Scientist: The target is the lipid A 3-O-deacylase PagL from Planctomycetes bacterium Poly30, possibly just one domain of it.

Target sequence: MVACQSPKEQAISVYAGPYTDNSLPEEIGLFKPLSFEDATLVAAAYSQVIEDSSPYYRWEVEGNVVQWFGEQDHQQLGGLALFRWMAFPWDHWVDTSFGFGNGLSWATKTPELEEAFHPDTGSTQLLWHIAIEFEFARPRRAGKPSWMDSWATFVRVHHRSGILGTFDGVDGGSNVLALGLRYRW

Starting minibinder: NIDEKLEKAEEALERLESDGSDDSLVEAFLALLALFVSVSSDGDDDKEKRRRRRRKAVTLIVQFIALMFLN

Computed backbone of the complex, before any changes:
Amino acid sequence: MVACQSPKEQAISVYAGPYTDNSLPEEIGLFKPLSFEDATLVAAAYSQVIEDSSPYYRWEVEGNVVQWFGEQDHQQLGGLALFRWMAFPWDHWVDTSFGFGNGLSWATKTPELEEAFHPDTGSTQLLWHIAIEFEFARPRRAGKPSWMDSWATFVRVHHRSGILGTFDGVDGGSNVLALGLRYRW
Amino acid sequence: NIDEKLEKAEEALERLESDGSDDSLVEAFLALLALFVSVSSDGDDDKEKRRRRRRKAVTLIVQFIALMFLN
Repeated sequence: MVACQSPKEQAISVYAGPYTDNSLPEEIGLFKPLSFEDATLVAAAYSQVIEDSSPYYRWEVEGNVVQWFGEQDHQQLGGLALFRWMAFPWDHWVDTSFGFGNGLSWATKTPELEEAFHPDTGSTQLLWHIAIEFEFARPRRAGKPSWMDSWATFVRVHHRSGILGTFDGVDGGSNVLALGLRYRW
Repeated sequence: NIDEKLEKAEEALERLESDGSDDSLVEAFLALLALFVSVSSDGDDDKEKRRRRRRKAVTLIVQFIALMFLN
């Protein structure tokens, strides 16, 4: 394959945030107050747009690496495919997108807090990985380029899950609410 | 030391507004990130103080977004 002369958009991202006590629906829906543990995820990610023929959405792939601090202290590797919806009615003011990613997360050891919060099923090193995010960027304006055009910021839910019991019967996992910064080129 | 992080984040946002550069953006983001993590785990007994700090942190995050994207 020698078709590398026009790669689609790439990005590097950093994000961090605390472990949340809330379930994934509670964190997304915000119908209960969020509660946090003294454990912090710090992550870096590389991503590549792989399909962008529609003006309304894109497909991306992402690899992320994670370092935990505090009540959890280990590393994780993640890989996911991400669907990004880009058509919002307010995009003229703030270029907004919603990302929904699914893949796998591998932890260097079984995470302590995941074990503690799921005593009946425990946890495991390999789990399903879900990322849910809102990304915000400067709307590109014809004739008005800006140094900010490459930057975006995002709020992400970083989640490990035993969806449908497919990973050794694990039911839950972990949720992190994170703030992120992204550079795209 | 949450109050120190609030002050540092405010100063970093002022530098971002005045300098308008990649370096000032990254500096402001890192200050806001440190603040966000600290406020989320705030153990101060004074409930009103914790609420005020969280409100200030959210205000600074919104200001960061505004500085990046409204021009």

Where does the binder sit?

Colleague: Its second and third helices lie against a largely hydrophobic face of target strands, bordered by loops and short helices. All structures and outcomes here are a model's predictions, not laboratory measurements.

Scientist: With the starting design as the reference, what about phenylalanine 64 to tryptophan plus methionine 68 to leucine, in helix 3?

Colleague: The model makes that far less likely to bind. Trp64 adds a hydrogen bond to target Thr153, and Leu68 reaches beyond target Met148 to Phe136, Ala137 and Thr153. Binder Phe69 loses those same three partners, so the pair may be crowding it out.

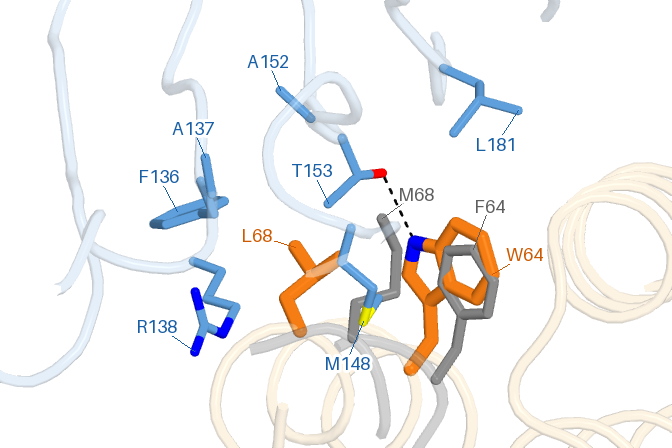
Phenylalanine 64 to tryptophan and methionine 68 to leucine near target Met148 and Thr153, with old side chains gray, new ones orange and target residues blue. In every panel, a dashed line is a polar contact in that particular model; some don't hold up in repeat predictions, and the text doesn't count them.

Scientist: Leucine 70 to arginine, in the binder's tail?

Colleague: Binding is predicted to be less likely. Leu70 grazes target Trp93, whereas Arg70 grazes target Arg141, and binder Phe69 loses target Thr153. Two neighboring positive charges may be unfavorable.

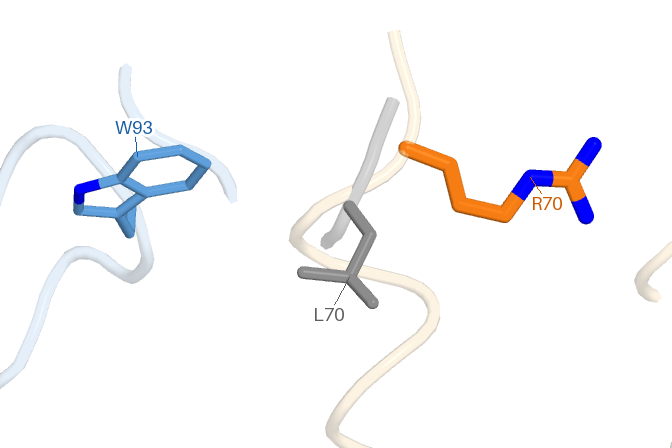
Leucine 70 to arginine, with target Trp93.

Scientist: The binder's phenylalanine 36 to tryptophan, in helix 2?

Colleague: Less likely to bind, by the model. Phenylalanine rests on target Pro18, Leu177, Ala178 and Leu179. Tryptophan gives up the last two, while reaching the target's own Phe36 and hydrogen bonding to Leu177's backbone. Its double ring may be too bulky here.

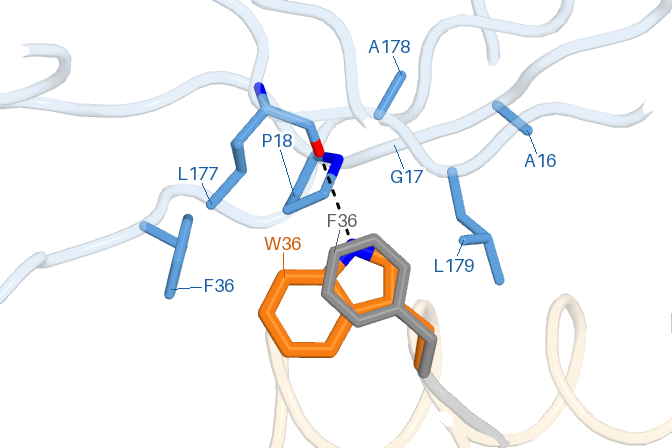
Binder phenylalanine 36 to tryptophan, with target Pro18 and Leu177 to Leu179.

Scientist: Glycine 20 to leucine, together with leucine 70 to arginine?

Colleague: The prediction is much less likely to bind, with no reliable placement of the binder. Gly20 sits in a loop, its backbone hydrogen bonded to target Trp147. Arg70 alone costs less, so the loop probably needs glycine's small size or flexibility.

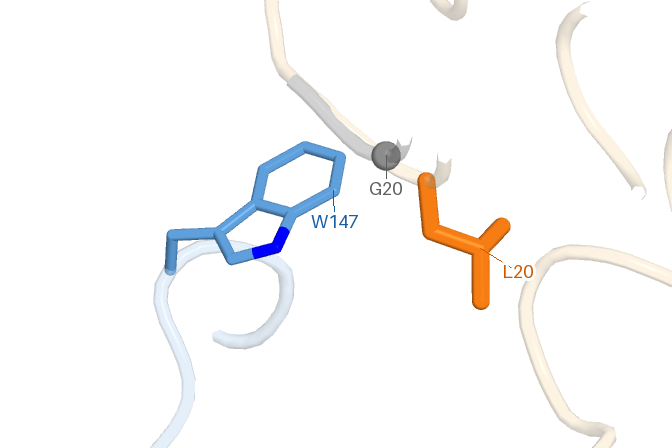
Glycine 20 to leucine, with target Trp147.

Scientist: Phenylalanine 29 to tyrosine, in helix 2?

Colleague: Far less likely to bind, and the model cannot settle on a pose. Phe29 lies across target Leu179, Gly180 and Leu181, where glycine leaves room for a ring. An added hydroxyl may be buried there without a partner.

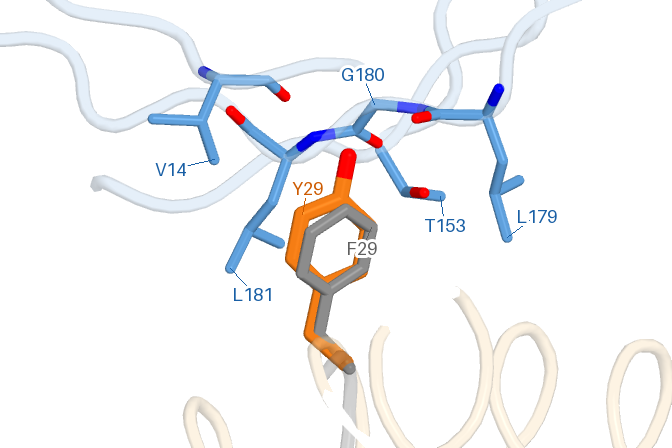
Phenylalanine 29 to tyrosine, overlaid on the reference pose by target Leu179 to Leu181.

Scientist: Leucine 25 to glycine, in the same helix?

Colleague: The modelled chance of binding falls. Leucine nestles against target Trp147 and Trp151, which glycine hardly reaches. The binder shifts, making some new contacts but losing the hydrogen bonds from its Gly20 and Asp22 to those tryptophans. Leu25 seems to anchor this end.

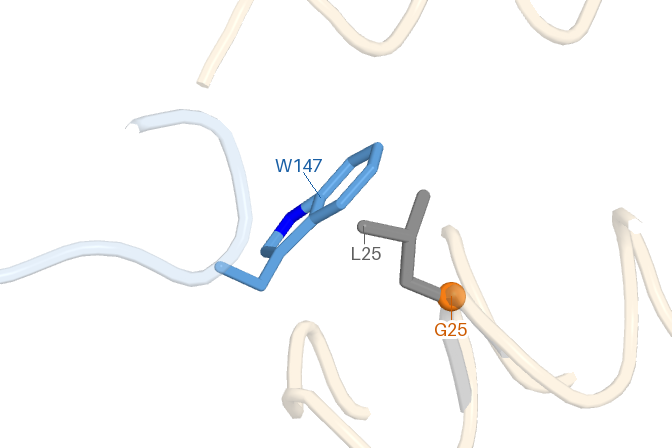
Leucine 25 to glycine beside target Trp147, with the old binder overlaid on the new pose.

Scientist: Phenylalanine 69 to valine, in helix 3?

Colleague: The model finds this far more likely to bind, and it becomes the reference. Valine keeps target Ala137 and Arg138, trading Phe136 and Thr153 for Val94. Binder Leu25 gains target Met148, and binder Met68 gains target Ala152. A smaller hydrophobic group may let both helices seat more closely.

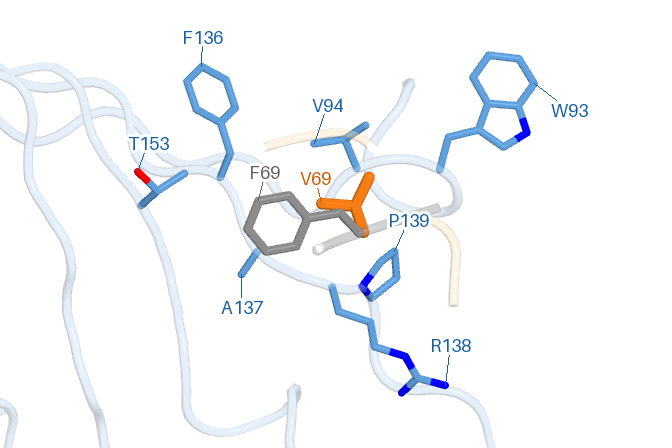
Phenylalanine 69 to valine, with target Val94, Phe136, Ala137 and Arg138.

Scientist: Phenylalanine 29 to tryptophan, with asparagine 71 to proline at the tail's tip?

Colleague: That comes out less likely to bind in the model. Trp29 keeps the old contacts and adds target Val14, but binder Val26, Phe36 and Val37 each lose a contact, perhaps because the larger ring lifts helix 2. Proline removes a backbone hydrogen bond to target Arg138. Either edit could be responsible.

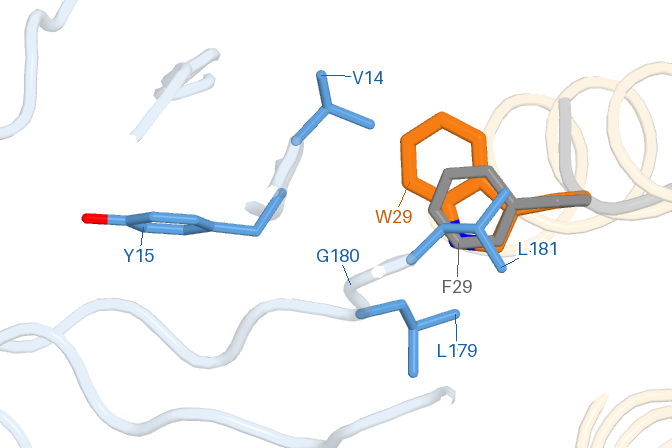
Phenylalanine 29 to tryptophan, with target Val14 and Leu179 to Leu181.

Scientist: Methionine 68 to glutamate and valine 69 to isoleucine?

Colleague: Predicted binding becomes much less likely, and no dependable pose emerges. Met68 lies among target Met148, Trp151, Ala152 and Thr153, and Val69 against Val94, Ala137 and Arg138. Burying glutamate's charge is the likelier problem, though isoleucine's extra bulk could contribute.

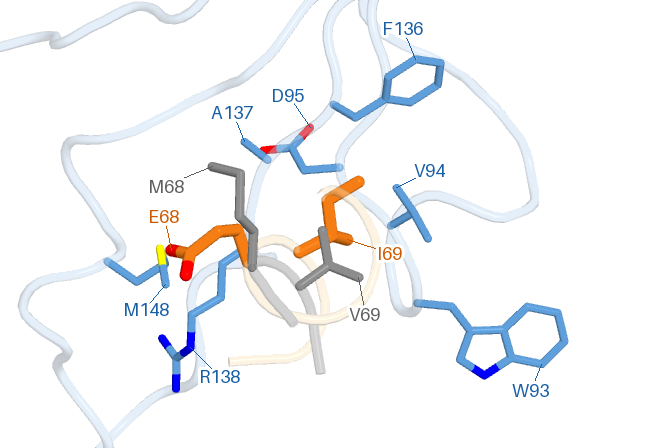
Methionine 68 to glutamate and valine 69 to isoleucine, overlaid on the reference pose near target Val94 and Met148.

Scientist: Serine 41 to glutamine in helix 2, with leucine 70 to arginine?

Colleague: More likely to bind, by the model, so both edits enter the reference. Serine only brushes target Asp38. The longer glutamine rests on target Pro18 and hydrogen bonds to Thr40 and the backbones of Glu37 and Ala39. Arg70 just skims target Arg138, and binder Val69 loses target Ala137. Glutamine plausibly drives the gain, but no step tests it alone.

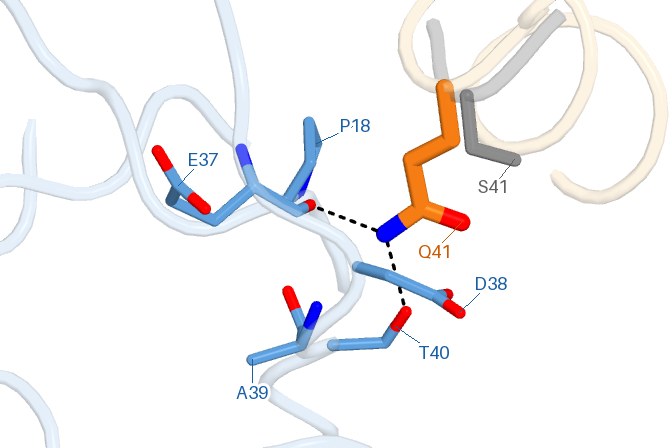
Serine 41 to glutamine, with target Pro18 and Glu37 to Thr40.

Scientist: Phenylalanine 29 to histidine and leucine 33 to valine?

Colleague: The model rates them far less likely to bind. His29 hydrogen bonds to target Gly180's backbone but loses Leu179, while position 33 switches from target Ala16 to Leu179. Binder Arg54 also lets go of target Leu34 and Phe36. A polar ring may suit this greasy patch poorly, although the two edits aren't separated.

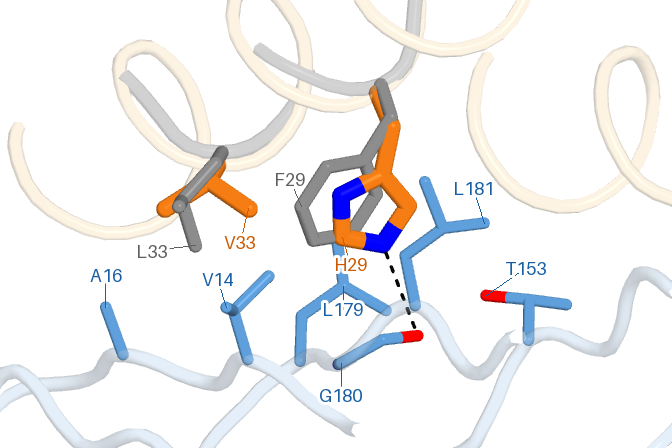
Phenylalanine 29 to histidine and leucine 33 to valine, with target Ala16 and Leu179 to Leu181.

Scientist: Leucine 32 to threonine and phenylalanine 36 to leucine, both in helix 2?

Colleague: Together they are predicted to be less likely to bind. Position 32 grazes target Leu179 either way. Leu36 gives up target Pro18, Leu177 and Ala178 and scarcely reaches Leu179, while binder Gln41 also loses Pro18. The missing ring is the probable cause.

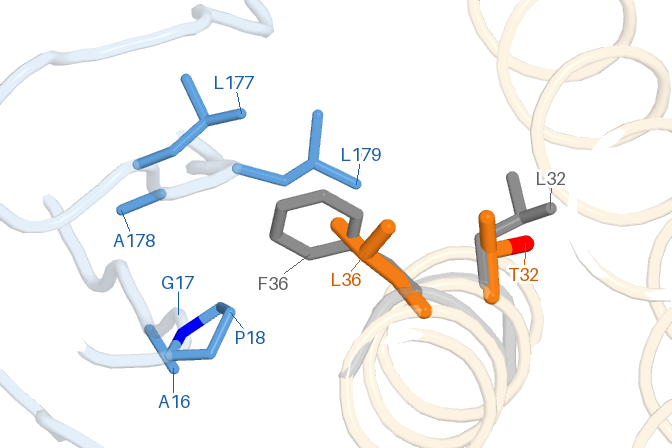
Leucine 32 to threonine and binder phenylalanine 36 to leucine, with target Pro18 and Leu177 to Leu179.

Scientist: Leucine 33 to serine?

Colleague: About as likely to bind, by the model, so the reference stays. Serine loosens the contact with target Ala16, but binder Phe29 and Val37 pick up target Val14 and Gly17, respectively, which may compensate.

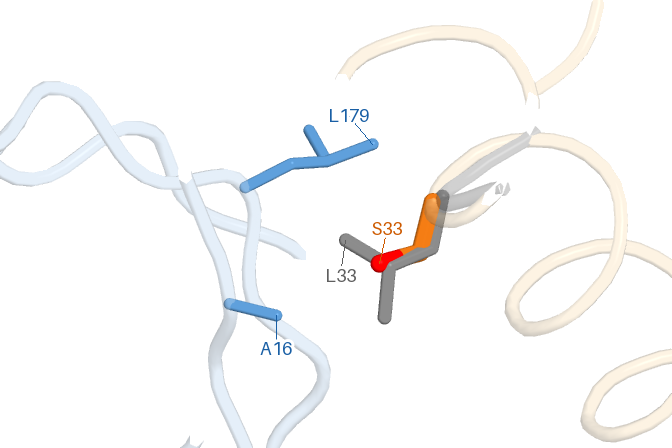
Leucine 33 to serine, with target Ala16 and Leu179.

Scientist: Asparagine 71 to tyrosine?

Colleague: The predicted likelihood of binding hardly moves, and the edit isn't kept. In this reference, Asn71 only skims target Arg141. Tyr71 lies against target Trp147 and Met148 and makes backbone hydrogen bonds to Arg138 and Ser146. Those contacts don't explain the flat result.

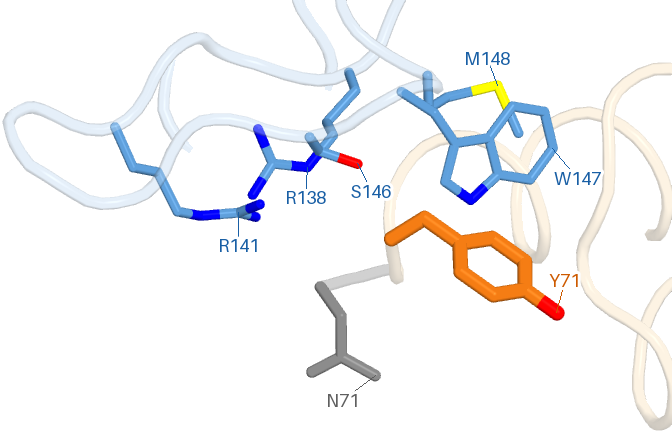
Asparagine 71 to tyrosine, with target Arg138 and Ser146 to Met148.

Scientist: The binder's phenylalanine 36 to tyrosine?

Colleague: The model sees binding as roughly equally likely, so phenylalanine stays. Tyrosine keeps target Pro18 and Leu177, hydrogen bonds to Leu177's backbone, and loses Ala178 and Leu179. Tryptophan makes a similar trade yet fares worse, which suggests ring size matters.

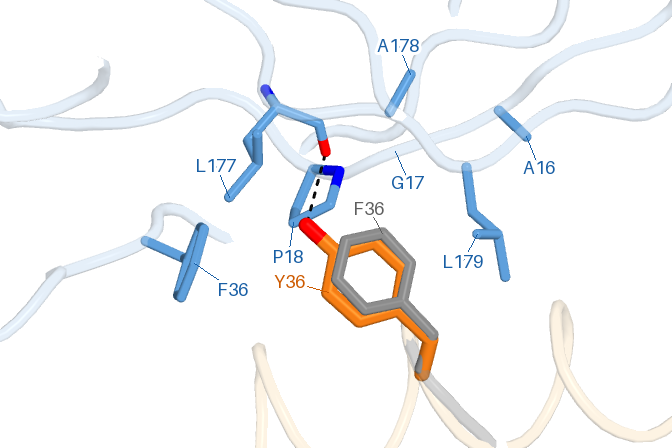
Binder phenylalanine 36 to tyrosine, with target Pro18 and Leu177 to Leu179.

Scientist: Leucine 32 to isoleucine?

Colleague: There is no real change in the modelled chance of binding, and leucine remains. Both side chains only brush target Leu179, consistent with a peripheral position.

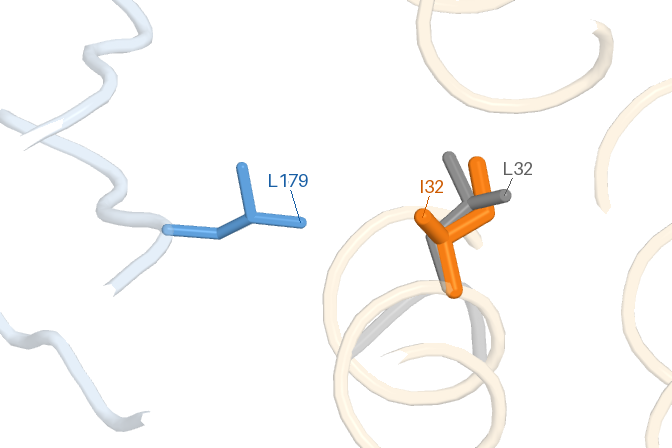
Leucine 32 to isoleucine, with target Leu179.

Scientist: Asparagine 71 to methionine?

Colleague: It is about as likely to bind as the reference, by the model, and isn't carried forward. Met71 reaches target Trp147 and Met148 and makes a backbone hydrogen bond to Ser146, while binder Val69 loses target Arg138. Contacts from a presumably mobile chain end may count for little.

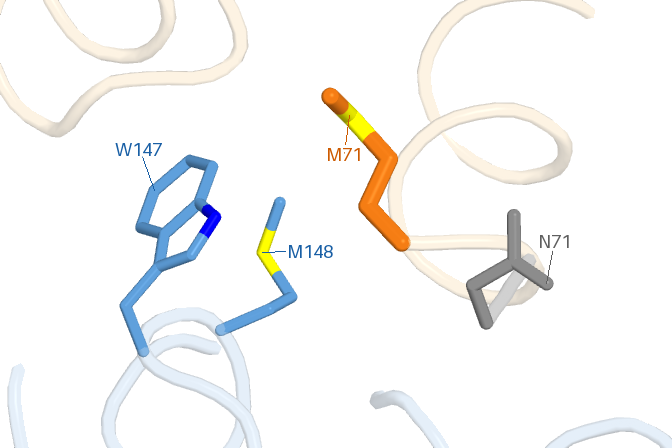
Asparagine 71 to methionine by target Trp147 and Met148, with the old binder overlaid on the new pose.

Scientist: Which design is best overall?

Colleague: The one carrying Gln41, Val69 and Arg70. The model places it confidently and finds it far more likely to bind than the starting design.

Final sequence: NIDEKLEKAEEALERLESDGSDDSLVEAFLALLALFVSVSQDGDDDKEKRRRRRRKAVTLIVQFIALMVRN

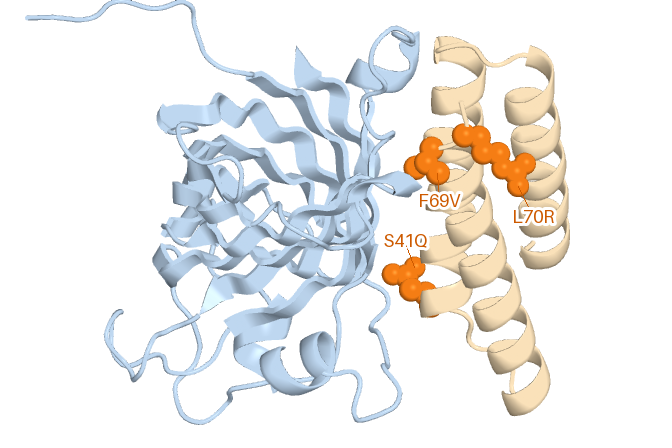
The final complex, with the target pale blue, the binder pale orange and side chains that differ from the start as orange spheres.

Scientist: So what does this target want from a binder?

Colleague: The predictions favor a well-fitted hydrophobic face with hydrogen bonds at its edges. On the binder, that means phenylalanine at 29 over target Leu179 to Leu181, and phenylalanine or tyrosine at 36 by target Pro18. Gly20, Asp22 and Leu25 hold the target's tryptophans, Trp147 and Trp151. Helix 3 does best with a compact valine at 69, alongside Phe64 and Met68. Glutamine at 41 appears useful for reaching target Glu37 to Thr40, while binder positions 32, 33 and 71 tolerate some variation.

The predictions argue against tyrosine at binder position 29, tryptophan at 36, glycine at 25 and leucine at 20. From paired edits, they also caution against other rings at 29, losing the ring at 36 and charge at 68. Extra contacts alone do not make predicted binding more likely.